The target is a type II toxin-antitoxin system PemK/MazF family toxin from Bacillales.

Target sequence: MTYKQGDIILIPFPFSDLTGNKKRPALILNKPNVNKQSLLICMMISSVHRHTSSDIPILEWNEAGLLKPSVVRVNKIFTIDGSMVLKRLGCLNQNDFKPILSKFFSLFE

Starting nanobody, numbered sequentially along the chain: QVQLQESGGGLVQAGGSLRLSCAASGSTSNIFLRGWYRQAPGKEREFVAGIVWFDLIYYADSVKGRFTISRDNAKNTVYLQMNSLKPEDTAVYYCAVHGYRLIGSGRIIEPTSEYWGQGTQVTVSS

Predicted starting complex, target first:
Amino acid sequence: MTYKQGDIILIPFPFSDLTGNKKRPALILNKPNVNKQSLLICMMISSVHRHTSSDIPILEWNEAGLLKPSVVRVNKIFTIDGSMVLKRLGCLNQNDFKPILSKFFSLFE
Amino acid sequence: QVQLQESGGGLVQAGGSLRLSCAASGSTSNIFLRGWYRQAPGKEREFVAGIVWFDLIYYADSVKGRFTISRDNAKNTVYLQMNSLKPEDTAVYYCAVHGYRLIGSGRIIEPTSEYWGQGTQVTVSS
């Protein structure tokens, strides 16, 4: 399976939790090199709305393959090997994706 | 520790081009974001362009389509190719890098120290 920037994937999470059976959606940020089996750079997606500046709502969440209105937690960044992806749920449209990426880089100003 | 050396700034006429370079030395193995920032007189420093590792690249709207960021891993160098320069691009340009460590079973990226160059002046005349 080839993943691309803007894809929404389902992953095991918390993957650091020895008891974890939970699954969570994540947003792929990078354009992985399929020939190198590159690590995916991801942001966490959550349906729990905190109304903080680091949470960006996904406006077209249903079209993106999510079951609930959701936010991207721009400050919750992680890497994952493509072999750990359980399923591809969908992809963000550009109107949802651009503000997320803009916010990410603004954290380093 | 990481040391950054910027070069390539100068005076150029509007419509012209410059290429900035930022050579990194020292302990560079744990850098995840490499970026260019600029500060015009009397203004806040603003983001210009950045690379996370090799394949997540982003540009500020004001430079998109005119500026290109790239890196040469063998030389530990990041470049900013600036084309179609405008007087409003006049600023001190800073190279910066952001370190990271991995936590949470080696998968969660936690930003650590940032390192900045001294800056290089770019002046675009009418």

All structures and binding effects described here were predicted by computation, and none was measured.

## Design 1: H98F

The binder's H98, in CDR3, rested against target F108. When it came to H98F, predicted binding got worse, and the mutation was dropped. The complex could not be modelled reliably, so no contacts explained why a hydrophobic ring failed to help beside a phenylalanine.

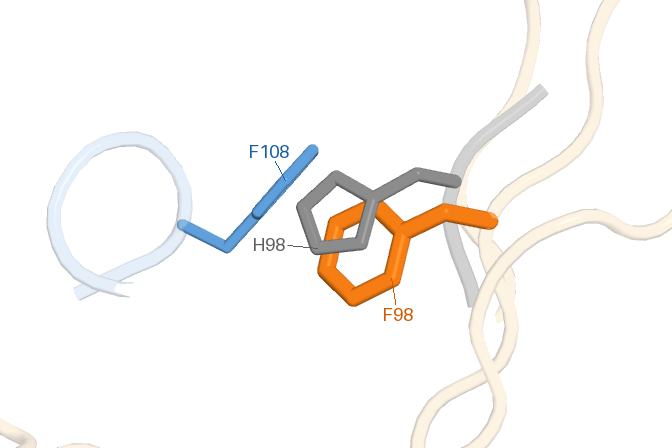
H98F near target F108, with the old side chain gray, the new one orange and target residues blue. Throughout, dashed lines are the polar contacts of just the one model drawn; only those that persist from model to model count as bonds in the text.

## Design 2: Y58F

In CDR2, Y58 lay across target helix residues L101, S102 and F105, hydrogen bonding to S102. With Y58F, the binder's predicted affinity fell, so the starting design stayed. No dependable pose emerged, though the missing hydroxyl may have helped seat the ring.

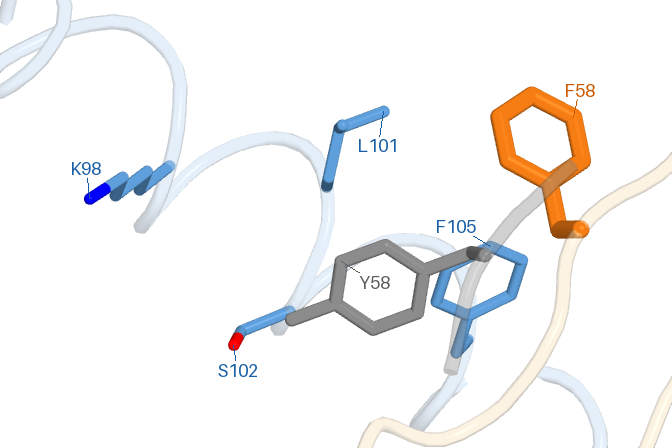
Y58F with target K98, L101, S102 and F105.

## Design 3: G106S

G106, in CDR3, had no lasting contact with the target. The modelled interaction benefited greatly from G106S, and this became the best design so far.

The serine met target F13, while binder L56 reached target I41 and binder I108 reached target K76. Binder R107 lost its backbone hydrogen bond to target T79 and its contact with target M84. Serine is less flexible than glycine and may have settled the loop differently.

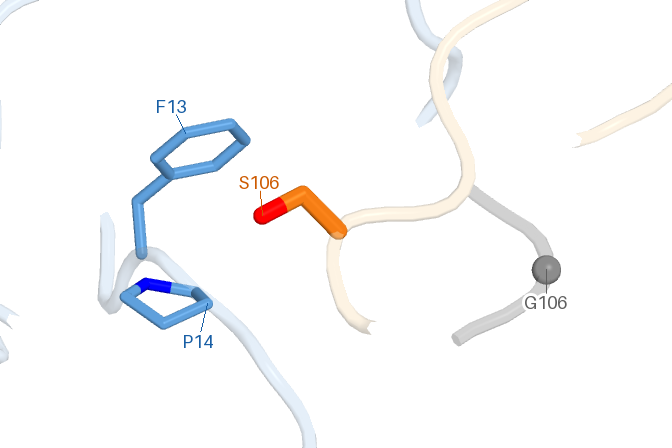
G106S with target F13 and P14, the old binder laid onto the new pose.

## Design 4: V52T/S105G/S106G

V52, in CDR2, sat against target F104 and F105. In CDR3, S105 grazed target P14 and F15, and S106 touched target F13. When it came to V52T/S105G/S106G, predicted binding stayed about where it was, and design 3 was kept.

The pose shifted, leaving all three new residues with little or no contact. Binder F54 moved onto target L29, N30 and I41, while binder D55 let go of target N30 and binder W53 of target T79. That exchange may have offset giving up the serine at 106.

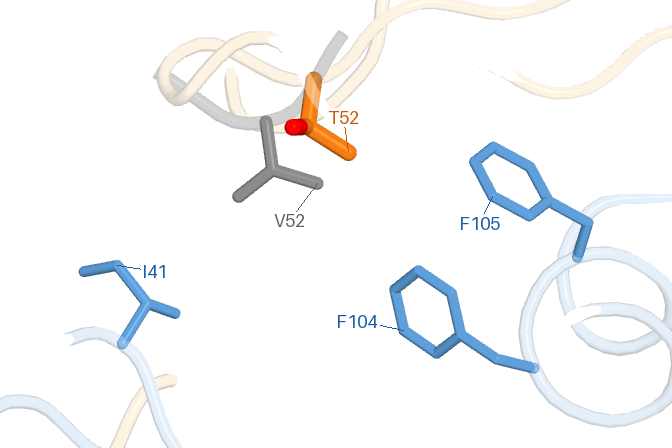
V52T with target I41, F104 and F105.

## Design 5: Y58E

In design 3, binder Y58 still covered target L101, S102 and F105. With Y58E, predicted affinity fell sharply, and the mutation was discarded. There was no reliable pose to inspect, but a carboxylate was probably a poor substitute for a ring on this largely hydrophobic patch.

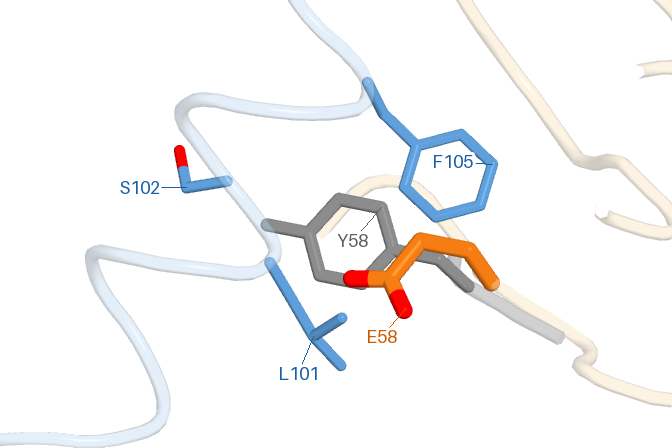
Y58E with target L101, S102 and F105, the variant laid onto the earlier design's pose.

## Design 6: D55E/S106N/R107K

D55, in CDR2, hydrogen bonded to target N30 and, backbone to backbone, to target K31. Binder S106 touched target F13, and binder R107 brushed target I77 and F78. The modelled interaction suffered badly with D55E/S106N/R107K, and none was kept. Although each swap was chemically mild, the binder could not be placed with confidence, and no single cause could be identified.

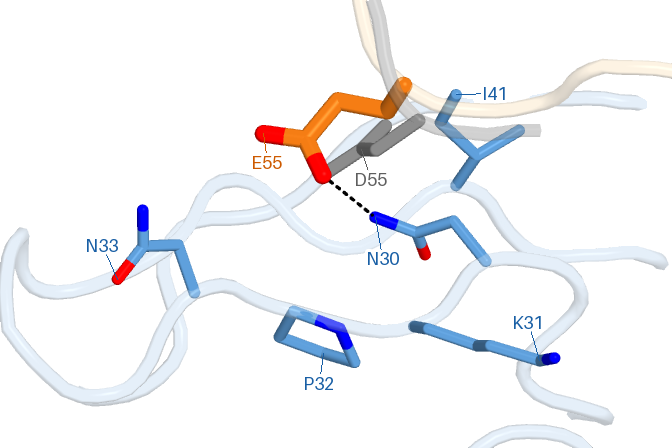
D55E with target N30, K31, P32, N33 and I41.

## Design 7: D55N/Y58H/S105D

Binder D55 held target N30 and K31, binder Y58 covered target L101, S102 and F105, and binder S105 skimmed target P14 and F15. When it came to D55N/Y58H/S105D, predicted binding got worse, leaving design 3 in place.

On the target, N55 still touched N30 and bonded to the K31 backbone, H58 kept the tyrosine's neighbours, and D105 hydrogen bonded to S16. The lost hydrogen bond to N30 or the smaller ring at 58 could have cost something, but these effects were not separated.

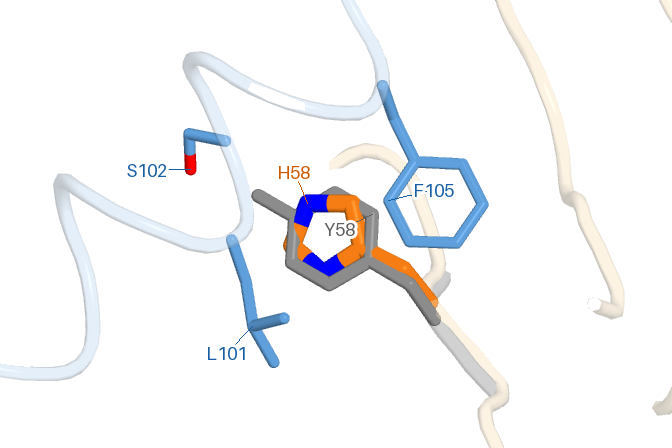
Y58H with target L101, S102 and F105.

## Design 8: I108E

The binder's I108, in CDR3, nestled against target F13, K76 and F78. With I108E, predicted affinity dropped steeply, and the isoleucine stayed.

The glutamate formed a salt bridge with target K76 but left both phenylalanines, and binder L56 lost target I41. The ion pair apparently could not repay the lost hydrophobic packing.

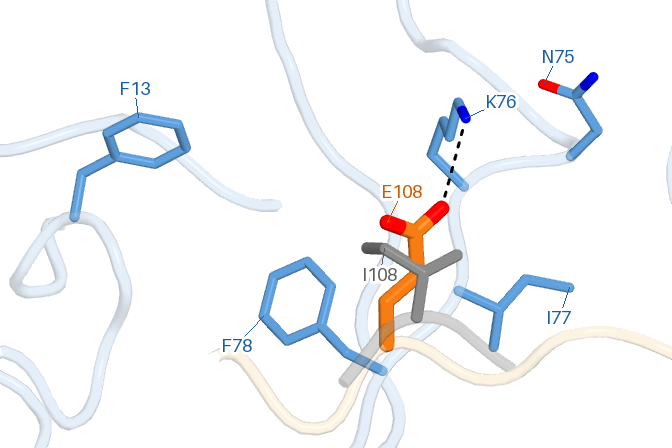
I108E with target F13, N75, K76, I77 and F78.

## Design 9: L33P/S106P/I108R

L33, in CDR1, contacted target F104, F105 and F108. Binder S106 met target F13, and binder I108 met target F13, K76 and F78. The modelled interaction suffered severely with L33P/S106P/I108R, and the set was rejected. No trustworthy pose was found. The prolines may have distorted their loops, or the arginine may have been repelled by target K76.

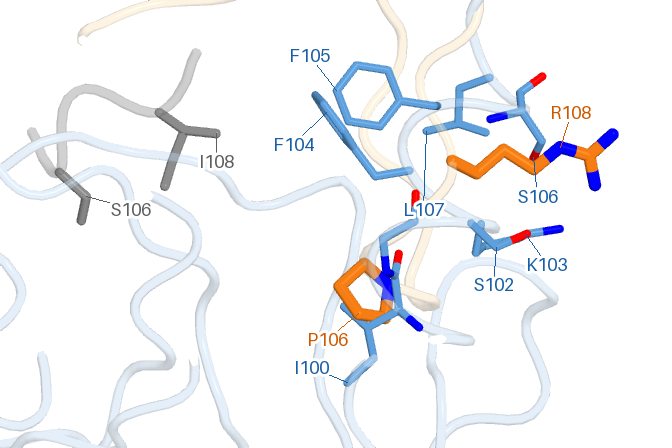
S106P and I108R with target residues I100 through L107, the variant laid onto the earlier design's pose.

## Design 10: S105P

Binder S105 made only glancing contact with target P14 and F15. When it came to S105P, predicted binding got worse, so design 3 remained the best so far. The proline settled against target P14 and binder R107 gained target F15, so the contacts did not explain the decline.

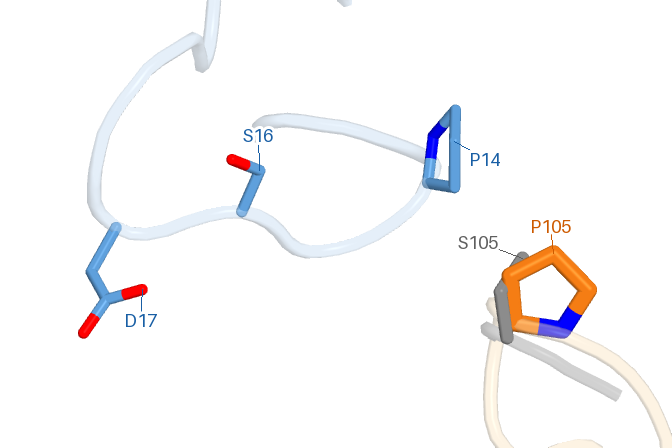
S105P with target P14, S16 and D17.

## Design 11: P111I

P111, in CDR3, leaned on target F108. With P111I, predicted affinity fell, and the mutation was set aside. The isoleucine kept that contact, while binder F32 gained target F104 and binder L56 gained target F105. Nothing in these contacts accounted for the loss.

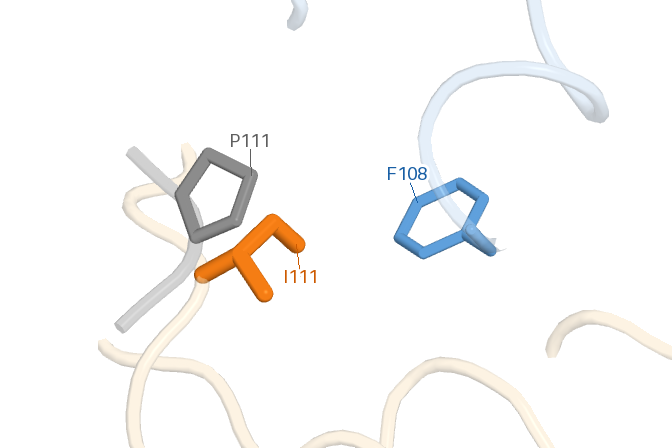
P111I with target F108.

## Design 12: Y58K/S106G/I108E

Binder Y58 lay on target L101, S102 and F105, while binder S106 and I108 shared target F13, with I108 also touching target K76 and F78. The modelled interaction suffered heavily with Y58K/S106G/I108E, and design 3 stood.

In a shifted pose, K58 touched target F105 and formed a salt bridge with target E109, E108 paired with target K76, and G106 had no stable partner. Framework Y37 and F47 lost target F108 and F105, respectively. Salt bridges again seemed a poor trade for hydrophobic contact, and I108E had already been very costly alone.

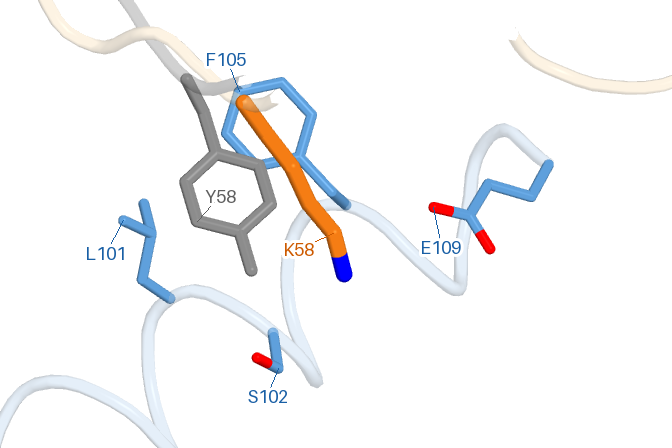
Y58K with target L101, S102, F105 and E109.

## Design 13: D55E/L56F/S105D

In CDR2, D55 bonded to target N30 and K31, and L56 fitted against target L29, N30 and I41. Binder S105 grazed target P14 and F15. When it came to D55E/L56F/S105D, predicted binding got much worse, and nothing was carried forward. The pose was too uncertain to read, though two larger neighbouring side chains may have crowded CDR2.

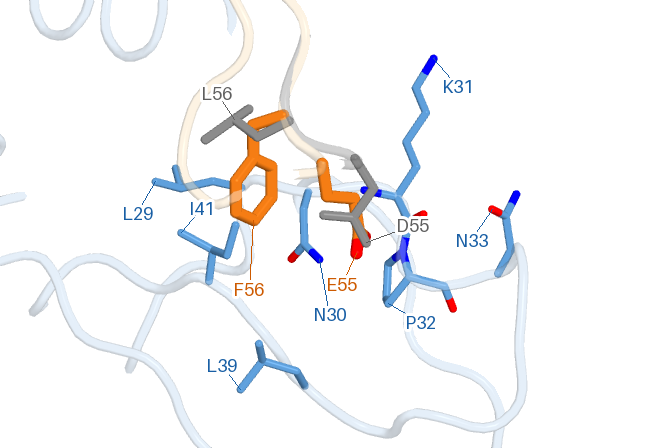
L56F and D55E with target L29, N30, K31, P32, N33, L39 and I41, the variant laid onto the earlier design's pose.

## Design 14: V52T/H98F/P111I

Binder V52 sat on target F104 and F105, while binder H98 and P111 both touched target F108. With V52T/H98F/P111I, predicted affinity rose, making this the best design so far.

F98 and I111 both pressed on target F108, T52 only brushed the valine's partners, and binder F32 gained target F104. As in design 4, which shared V52T, binder F54 picked up target L29 and N30 while binder D55 released N30. H98F and P111I had each been unfavourable alone in earlier backgrounds, so the gain probably depended on the combination.

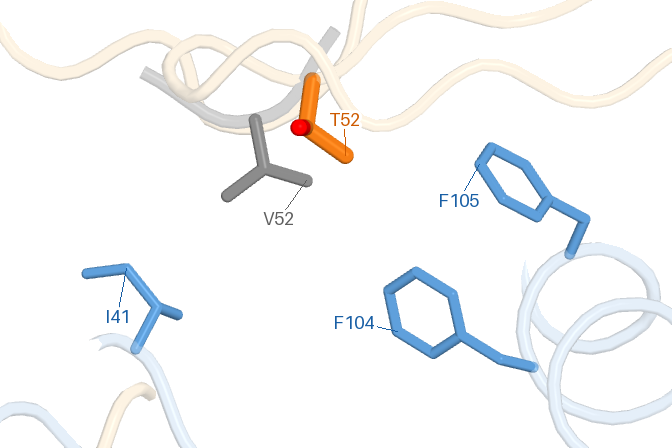
V52T with target I41, F104 and F105.

## Design 15: L56G/I108L/I109W

Binder L56 now lay against target L101, F104 and F105, and binder I108 lightly touched target F13, I77 and F78. In CDR3, I109 contacted target I77 and T79, with a backbone hydrogen bond to I77. The modelled interaction suffered greatly with L56G/I108L/I109W, so design 14 was retained. No convincing pose remained. Glycine may have left a hydrophobic gap, or tryptophan may have disrupted the backbone pairing.

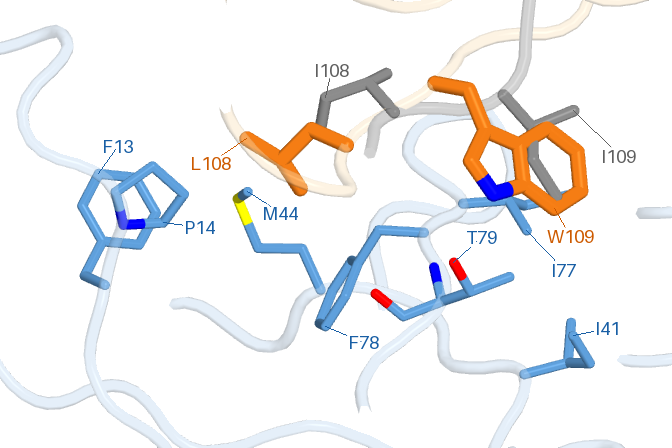
I109W and I108L with target F13, P14, I41, M44, I77, F78 and T79.

## Design 16: F98V

Binder F98 rested on target F108. When it came to F98V, predicted binding got worse, and the phenylalanine stayed.

Valine still reached target F108, but binder F32 lost that residue, and binder Y37 moved its hydrogen bond from the backbone of target F108 to that of F105. The smaller side chain probably supported this cluster less well.

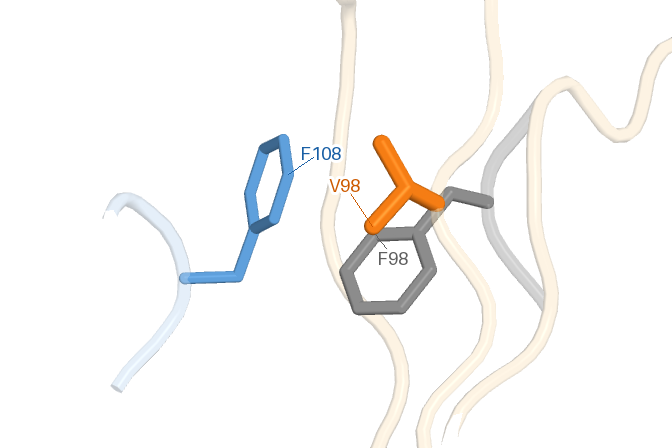
F98V with target F108.

The best design overall was design 14, which carried V52T/H98F/G106S/P111I and was predicted to bind far better than the start.

Final sequence: QVQLQESGGGLVQAGGSLRLSCAASGSTSNIFLRGWYRQAPGKEREFVAGITWFDLIYYADSVKGRFTISRDNAKNTVYLQMNSLKPEDTAVYYCAVFGYRLIGSSRIIEITSEYWGQGTQVTVSS

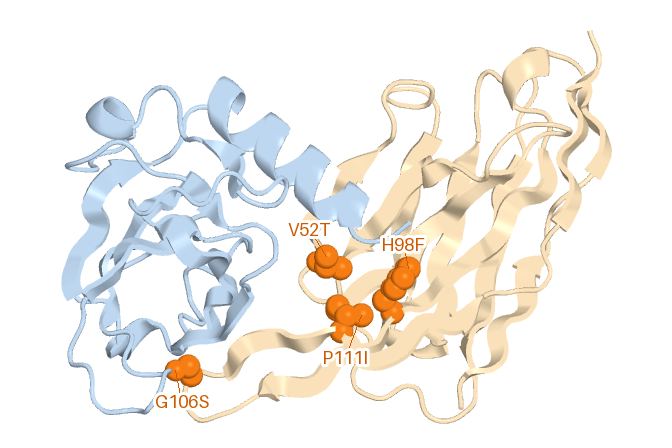
The whole final complex, with the target pale blue, the binder pale orange and side chains that differ from the start as orange spheres.

## What the target wants from a binder

The predictions favoured hydrophobic cover for target L101, F104, F105 and F108. Binder F32, L33, Y37, F98 and I111 surrounded target F108, while binder L33, F47, L56 and Y58 covered target F105. Position 58 did best as tyrosine, which could also hydrogen bond to target S102. Phenylalanine at 98 and isoleucine at 111 were favoured only together and alongside T52. Nearby, binder W53 and F54 laid aromatic rings against target I41.

Along the target's I77 to T79 strand, the final model favoured backbone pairing through binder R107 and I109. Serine at binder 106, which ended up hydrogen bonded to the backbone of target F15, gave the clearest single gain.

The predictions argued against charges at binder 58 or 108, even when salt bridges formed, against proline at 105, and against shrinking F98 to valine. Added contacts alone did not reliably signal stronger predicted binding.